# Side-chain edits to a minibinder against Trm112

A phenylalanine in a loop near the target's C terminus, followed directly by two leucines, marks the site examined here. The target is the multifunctional methyltransferase subunit Trm112 from leotiomyceta, and the binder is a helical protein of 63 residues. All complexes are computer models, and every binding outcome is predicted from them rather than measured.

Target sequence: MKLLTLNFLTCAVKSCKSTSASFPLHPKDCELVSDTLKSDPKLLFNILPRLDWSALSTTASELGFPGLPPSAPTKEELEANEKLFHDLHTLLLETHISEGSLVCANCGHSYKIKEGIANFLLPNHLV

Starting binder: QVEFLKELAKKFTEEDWETVIKKISKYYPELKKKANFDFENFDESELLAVASILIDVLIKRSQ

A model of the two together, with the target as the first chain:
């Protein structure tokens, strides 16, 4: 599962609905792998405005990547800074979790990740 | 999240949906019956599972 994907996922336990602590899910004991993707500036430019940047900064730091910019860079900033573009492409698009868990800060539910696949399905009484 | 998934899904071709259905059948076979993707009828865990797949398919293409 990609680090980018984590920024769009909220805890699915029904008691967590409309609770701020249900987002983001927090990586725990995660193993990371890198997968080479063809560079696509349009994809990155389209996704950046949709990100919760503070949540991204939090989860990236928890995965060992502190030092993201304080706010989402603009298209102009990325076009002017090849290193920044490359670092975000690598982190957001090429970095994924192969093993580990995602933990809700509100209810403590742990979503296990095995072979890059998370178990997001919950029993009916929790949803 | 439902509104985000609807907007994301609008950008998908028929080939993208074939890939999504293949991944759902492999990783979340319980969702196979809901392959029409009427997200208003999905519970939060089903939305979470589908979101993870749609984002993965989007990232792997140049669109």
């Amino acid at each position: 599962m990609k680090l980018l994907t984590l920024n769009f996922l909220t805890c699915a336990v029904k008691s967590c609905k409309s609770t701020s602590a249900s987002f983001p899910l927090h990586p725990k004991d995660c193993e990371l792998v890198s997968d080479t993707l063809k560079s696509d500036p349009k994809l990155l430019f389209n996704i950046l405005p949709r990100l919760d940047w503070s949540a991204l900064s939090t989860t990236a730091s928890e995965l060992g990547f502190p030092g993201l910019p304080p706010s989402a860079p603009t298209k102009e900033e990325l076009e002017a800074n090849e290193k920044l573009f490359h670092d975000l492409h690598t982190l957001l698009l090429e970095t994924h979790i192969s093993e580990g868990s995602l933990v809700c800060a509100n209810c403590g539910h742990s979503y296990k990740i095995k072979e890059g696949i998370a178990n997001f399905l919950l029993p009916n009484h929790l949803v | 999240q439902v509104e985000f998934l609807k907007e994301l899904a609008k950008k998908f071709t028929e080939e993208d949906w074939e890939t999504v259905i293949k991944k759902i059948s492999k990783y979340y076979p319980e969702l196979k019956k809901k392959a029409n993707f009427d997200f208003e009828n999905f519970d939060e865990s089903e939305l979470l599972a589908v979101a993870s797949i749609l984002i993965d398919v989007l990232i792997k293409r140049s669109q």

Each design makes one edit to the template, meaning the best binder so far, and is ranked against it. The starting binder is the first template.

## Design 1: F4D

Binder F4, in helix 1, rests against target F8 and R50. With aspartate here the design ranks lower, and no reliable complex emerges. Although aspartate could in principle pair with R50, it probably cannot replace the ring's nonpolar cover over F8.

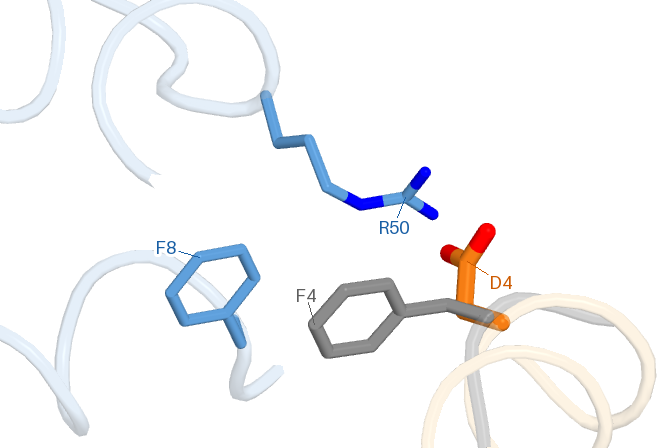
F4D, laid onto the earlier design's pose, beside target F8 and R50, with the old side chain gray, the new one orange and target residues blue. Dashes in these pictures mark polar contacts in a single prediction; a bond that most other predictions lack is treated as absent in the text.

## Design 2: S45F

In helix 4, binder S45 lies against target L121 and L122. Phenylalanine ranks far worse. The model cannot place this binder with confidence, which may mean that a rigid ring does not fit the space serine occupies.

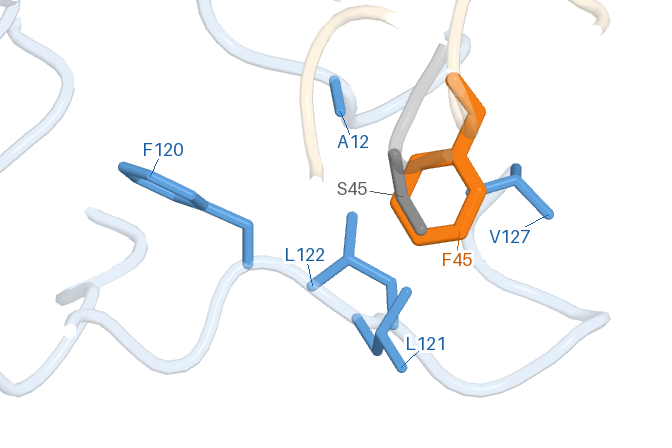
S45F, laid onto the earlier design's pose, with target A12, F120, L121, L122 and V127.

## Design 3: Y27K

Binder Y27, in helix 2, touches target I117. The lysine variant ranks higher and becomes the template. K27 still meets I117, presumably through its aliphatic stem. Elsewhere, binder D56 gains a salt bridge to target K2, while binder Y28 loses touch with target L121. The ring appears dispensable, but the local contacts do not explain the gain.

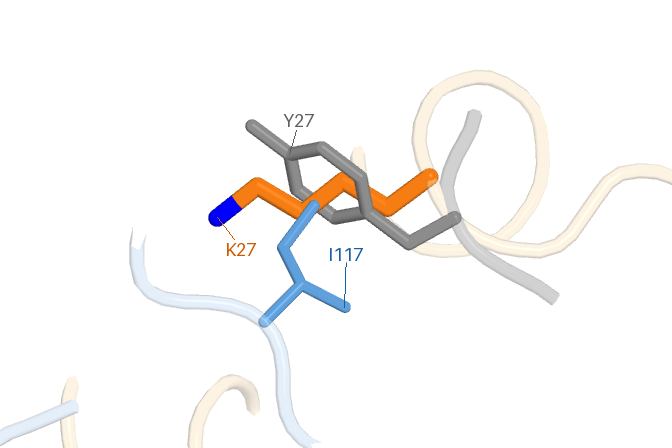
Y27K next to target I117.

## Design 4: L48I

Binder L48, in helix 4, contacts target loop residues L9, T10, A12 and F120. Its isomer isoleucine ranks far lower and yields no dependable pose. Branching at the β-carbon puts bulk next to the helix backbone, where this site may have no room for it.

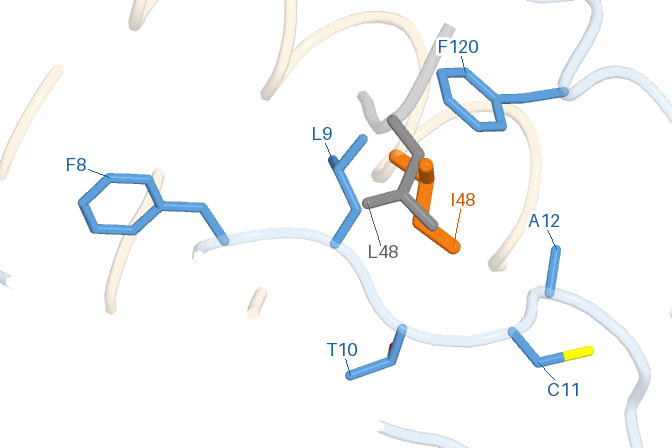
L48I among target F8, L9, T10, C11, A12 and F120.

## Design 5: E44Y

Binder E44, early in helix 4, lies against target K17 and forms a salt bridge with it. The tyrosine design ranks far worse, and its placement is uncertain. Both the lost charge and the added bulk are possible causes, and this edit cannot separate them.

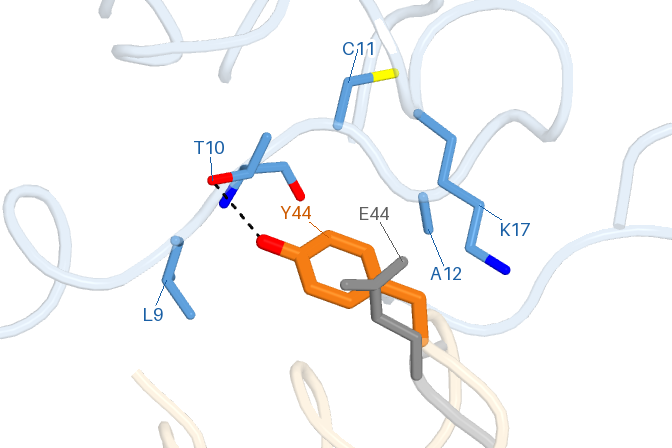
E44Y with target L9, T10, C11, A12 and K17.

## Design 6: L48N

Asparagine replaces binder L48, the leucine against target L9, T10, A12 and F120. The design ranks far higher and is the new template.

N48 keeps contact with L9 and F120 and adds a hydrogen bond to the T10 backbone. Asparagine resembles leucine in shape, so it probably fills the same space while satisfying a backbone polar group that leucine cannot. Binder Y28 regains target L121, D43 meets target V127, and E44 shifts to target A12. The salt bridges to target K17 and K2 both disappear, suggesting that neither is essential.

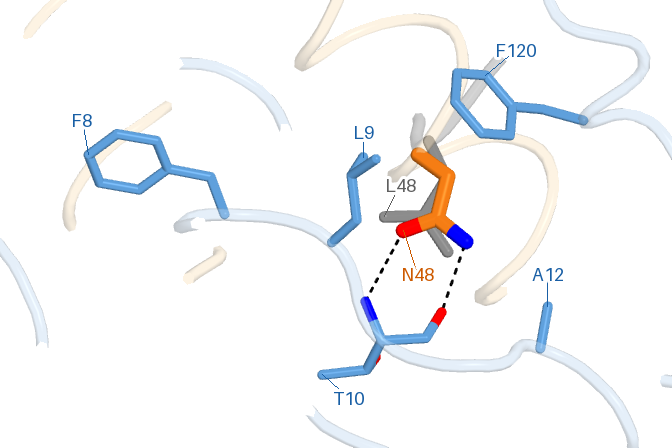
L48N among target F8, L9, T10, A12 and F120.

## Design 7: S62N

Near the end of helix 4, binder S62 touches target D40 and hydrogen-bonds to it. Asparagine leaves the rank about the same, so the template stays. N62 only grazes D40, which implies that the hydrogen bond contributes little.

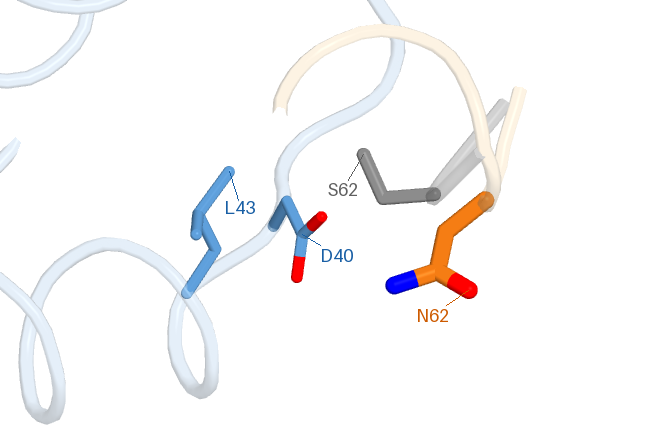
S62N near target D40 and L43.

## Design 8: E7Y

Binder E7, in helix 1, forms a salt bridge with target R50. The tyrosine variant ranks about level with the template and is not retained. Y7 lies against R50, and binder K11 no longer sits close to that like charge, but binder Y28 and L31 lose target L121. These changes may offset one another.

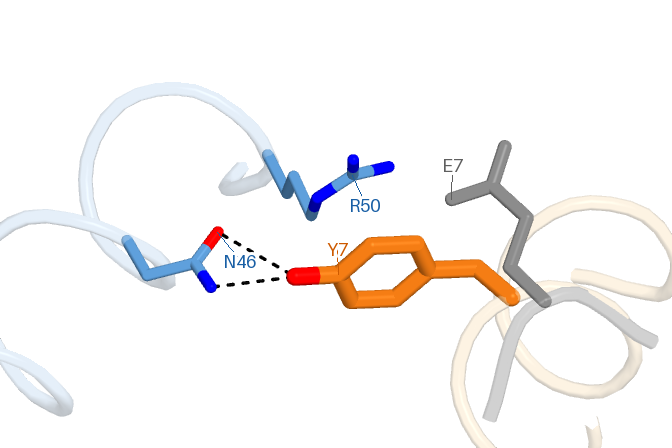
E7Y beside target N46 and R50.

## Design 9: Q1Y

Q1, the binder's first residue, touches target F8. With tyrosine the design ranks far lower. No trustworthy pose is found, so the cause is unclear, though a large ring may crowd the surface around F8.

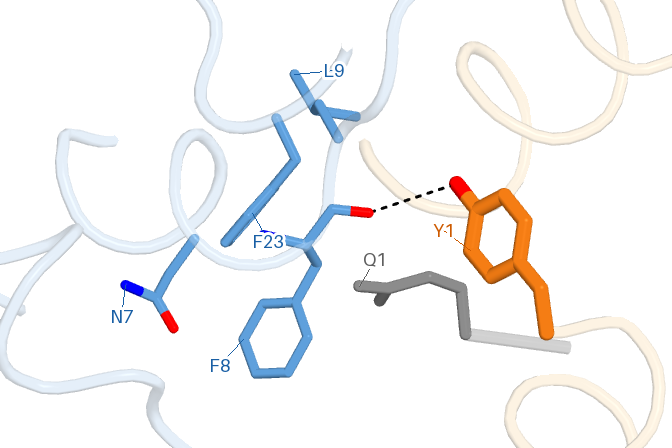
Q1Y with target N7, F8, L9 and F23.

## Design 10: S45F

In the present template, binder S45 touches target L121 and L122 and also hydrogen-bonds to the L122 backbone. Phenylalanine ranks worse here. F45 reaches target F120 and L121 but gives up L122, while binder Y28 and L31 lose L121 and binder D43 loses target V127. The ring seems to displace the target's C-terminal loop from its other partners.

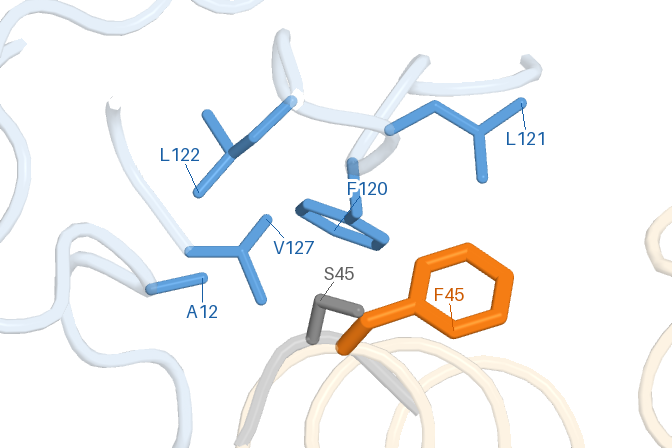
S45F with target A12, F120, L121, L122 and V127.

## Design 11: A51M

Binder A51, midway along helix 4, makes only faint contact with target F8 and L9. Methionine ranks better and is carried forward in the template. M51 lies against both residues, with no changes in contact noted elsewhere. Its flexible, nonpolar chain probably fills space that alanine leaves empty.

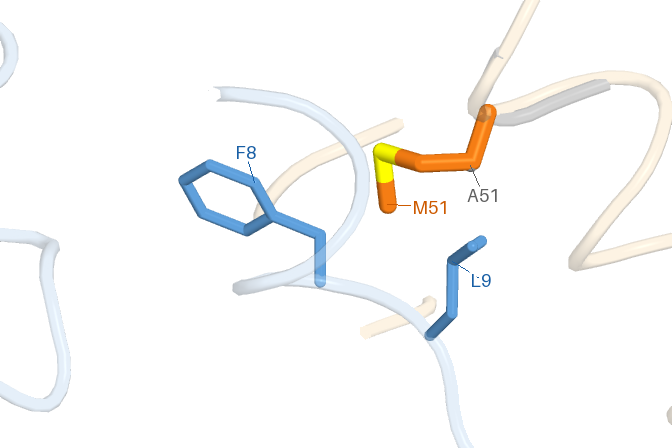
A51M against target F8 and L9.

## Design 12: S62Y

Binder S62 rests against target D40 in this template. Tyrosine makes no real difference to the rank and is set aside. Y62 contacts target D40, K42 and L43, hydrogen-bonds to N46, and forms a main-chain hydrogen bond with D40. Binder I59 gains target L4 and L43, but binder Q63 loses its hold on target K38. The edit apparently trades one set of peripheral contacts for another.

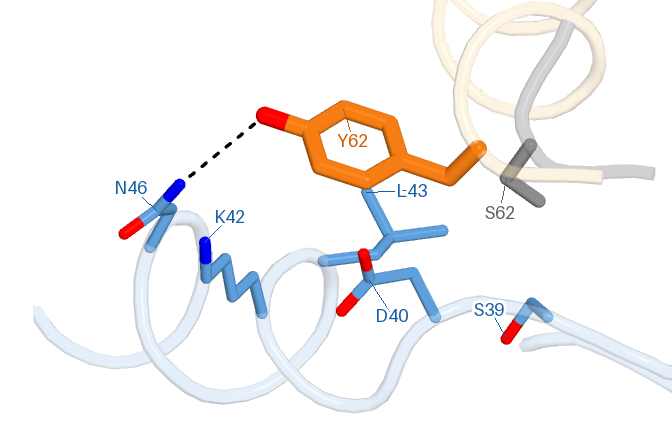
S62Y with target S39, D40, K42, L43 and N46.

## Design 13: S45M

Methionine replaces binder S45, which contacts target L121 and L122 and bonds to the L122 backbone. The rank is essentially unchanged, and serine stays. M45 lacks the hydrogen bond but touches both leucines and target V127, while binder Y28, E30 and L31 lose L121. A flexible chain may adapt to this spot better than a ring does, recovering about as much as it costs.

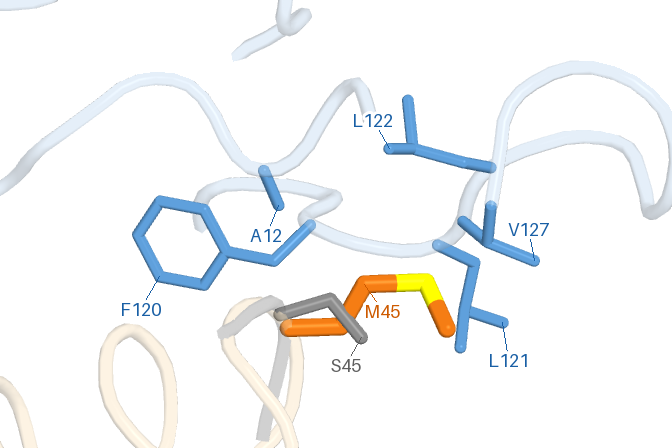
S45M with target A12, F120, L121, L122 and V127.

## Design 14: I55F

Binder I55, in helix 4, sits against target L4 and F8. The phenylalanine design ranks lower. F55 keeps both and adds target T5, but binder F4 loses target I47, Y28 loses target F120, and Q63 loses a hydrogen bond to target K38. Such scattered losses suggest that the larger ring shifts the whole binder.

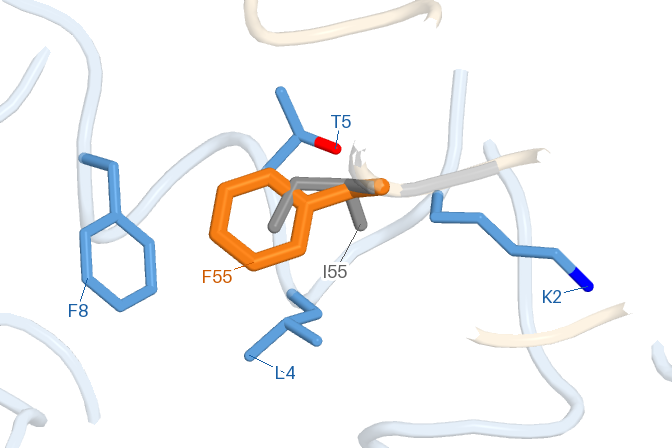
I55F among target K2, L4, T5 and F8.

## Design 15: N48W

Binder N48 touches target L9 and F120 and hydrogen-bonds to the T10 backbone. Tryptophan ranks far worse. W48 preserves these interactions, including the hydrogen bond, yet binder F4 loses target I47 and binder Y28 and L31 lose target L121. The bond alone is evidently insufficient, and the indole is probably too large for the rest of the interface to settle.

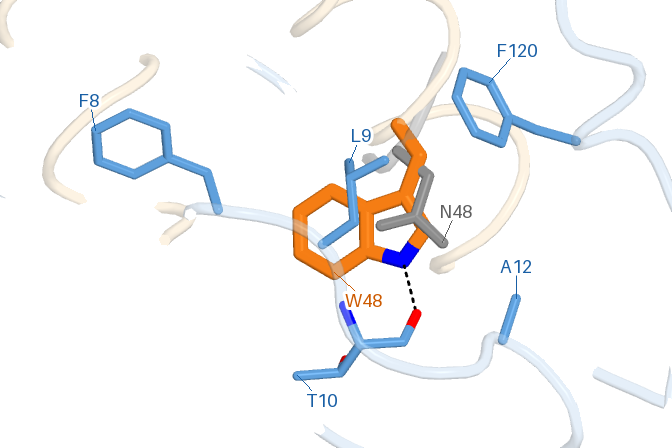
N48W among target F8, L9, T10, A12 and F120.

## Design 16: A49T

Binder A49, in helix 4, touches target L121. Threonine lowers the rank. T49 merely brushes target F120, and binder Y28 loses F120, L121 and its hydrogen bond to the target A118 backbone. Binder S45 gains a bond to the F120 backbone, apparently without compensating. The β-branched side chain likely disturbs the fit of this loop against Y28.

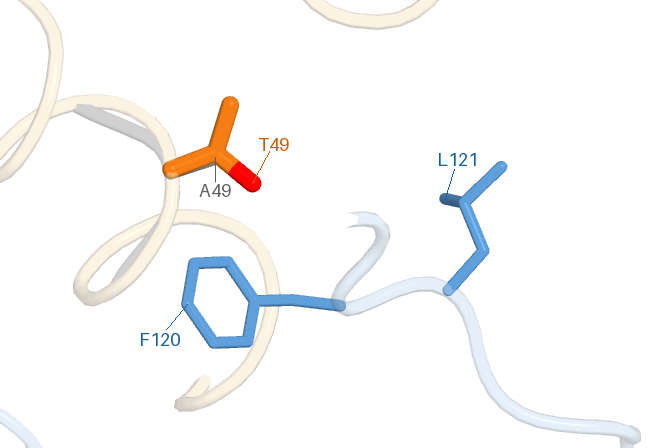
A49T beside target F120 and L121.

## Design 17: L31I

In helix 3, binder L31 contacts target L121. The isoleucine variant ranks worse. I31 makes no consistent contact with the target, binder Y28 and S45 also lose L121, and binder D43 loses target V127. Moving the branch toward the backbone probably reshapes the surface that holds L121.

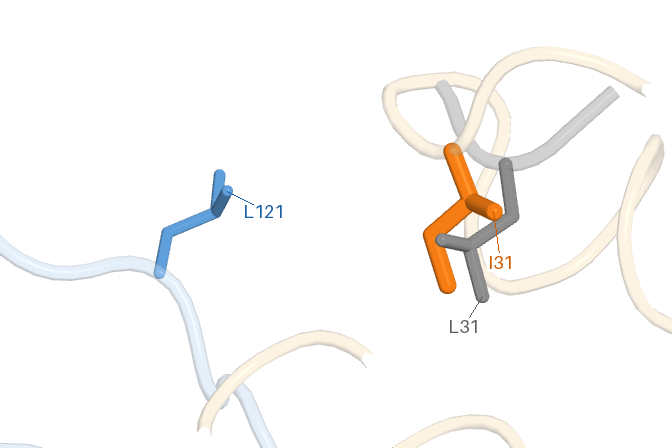
L31I near target L121.

## Design 18: E44S

Binder E44 lies against target A12 in this template. Serine ranks about the same and is not adopted. S44 keeps the A12 contact, so the charge seems unnecessary here. This points to bulk as the problem with tyrosine, although that edit was made on an earlier template.

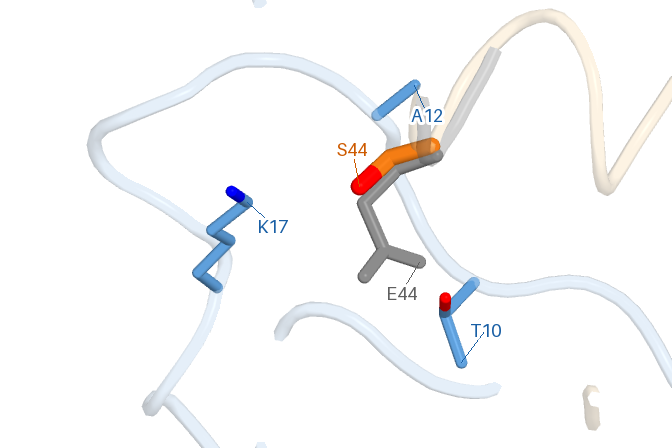
E44S with target T10, A12 and K17.

## The final design

The best design carries Y27K, L48N and A51M. It ranks far higher than the starting binder, and its interface is predicted with confidence.

Final binder: QVEFLKELAKKFTEEDWETVIKKISKKYPELKKKANFDFENFDESELNAVMSILIDVLIKRSQ

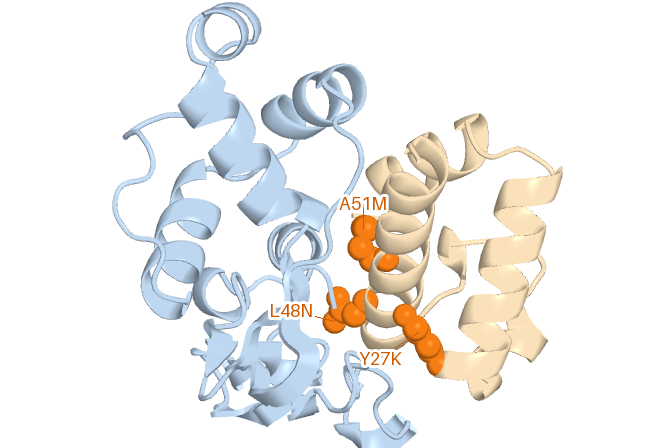
The final complex, with the target pale blue, the binder pale orange and the side chains that differ from the start as orange spheres.

## What the predictions favor at this site

Binder helix 4 carries most of the interface. At position 48, the predictions favor asparagine, which is compact and can hydrogen-bond to the target T10 backbone while touching L9 and F120. The preferred cover for the nonpolar patch around target F8 is phenylalanine at binder position 4, methionine at 51 and isoleucine at 55. Along the target loop from I117 to L122, the favored set is binder K27, Y28, L31, a small A49, and serine or flexible methionine at 45. Y28 is never edited, so its role is inferred from contacts alone.

The predictions disfavor new aromatic rings at binder positions 1, 44, 45, 48 and 55, β-branched residues at 31, 48 and 49, and aspartate at 4. Positions 7 and 62 tolerate the substitutions tried, as does 44 with a small residue, and peripheral salt bridges appear dispensable. Added contacts are most promising for predicted binding where they fill a gap or satisfy the target backbone without displacing neighboring side chains.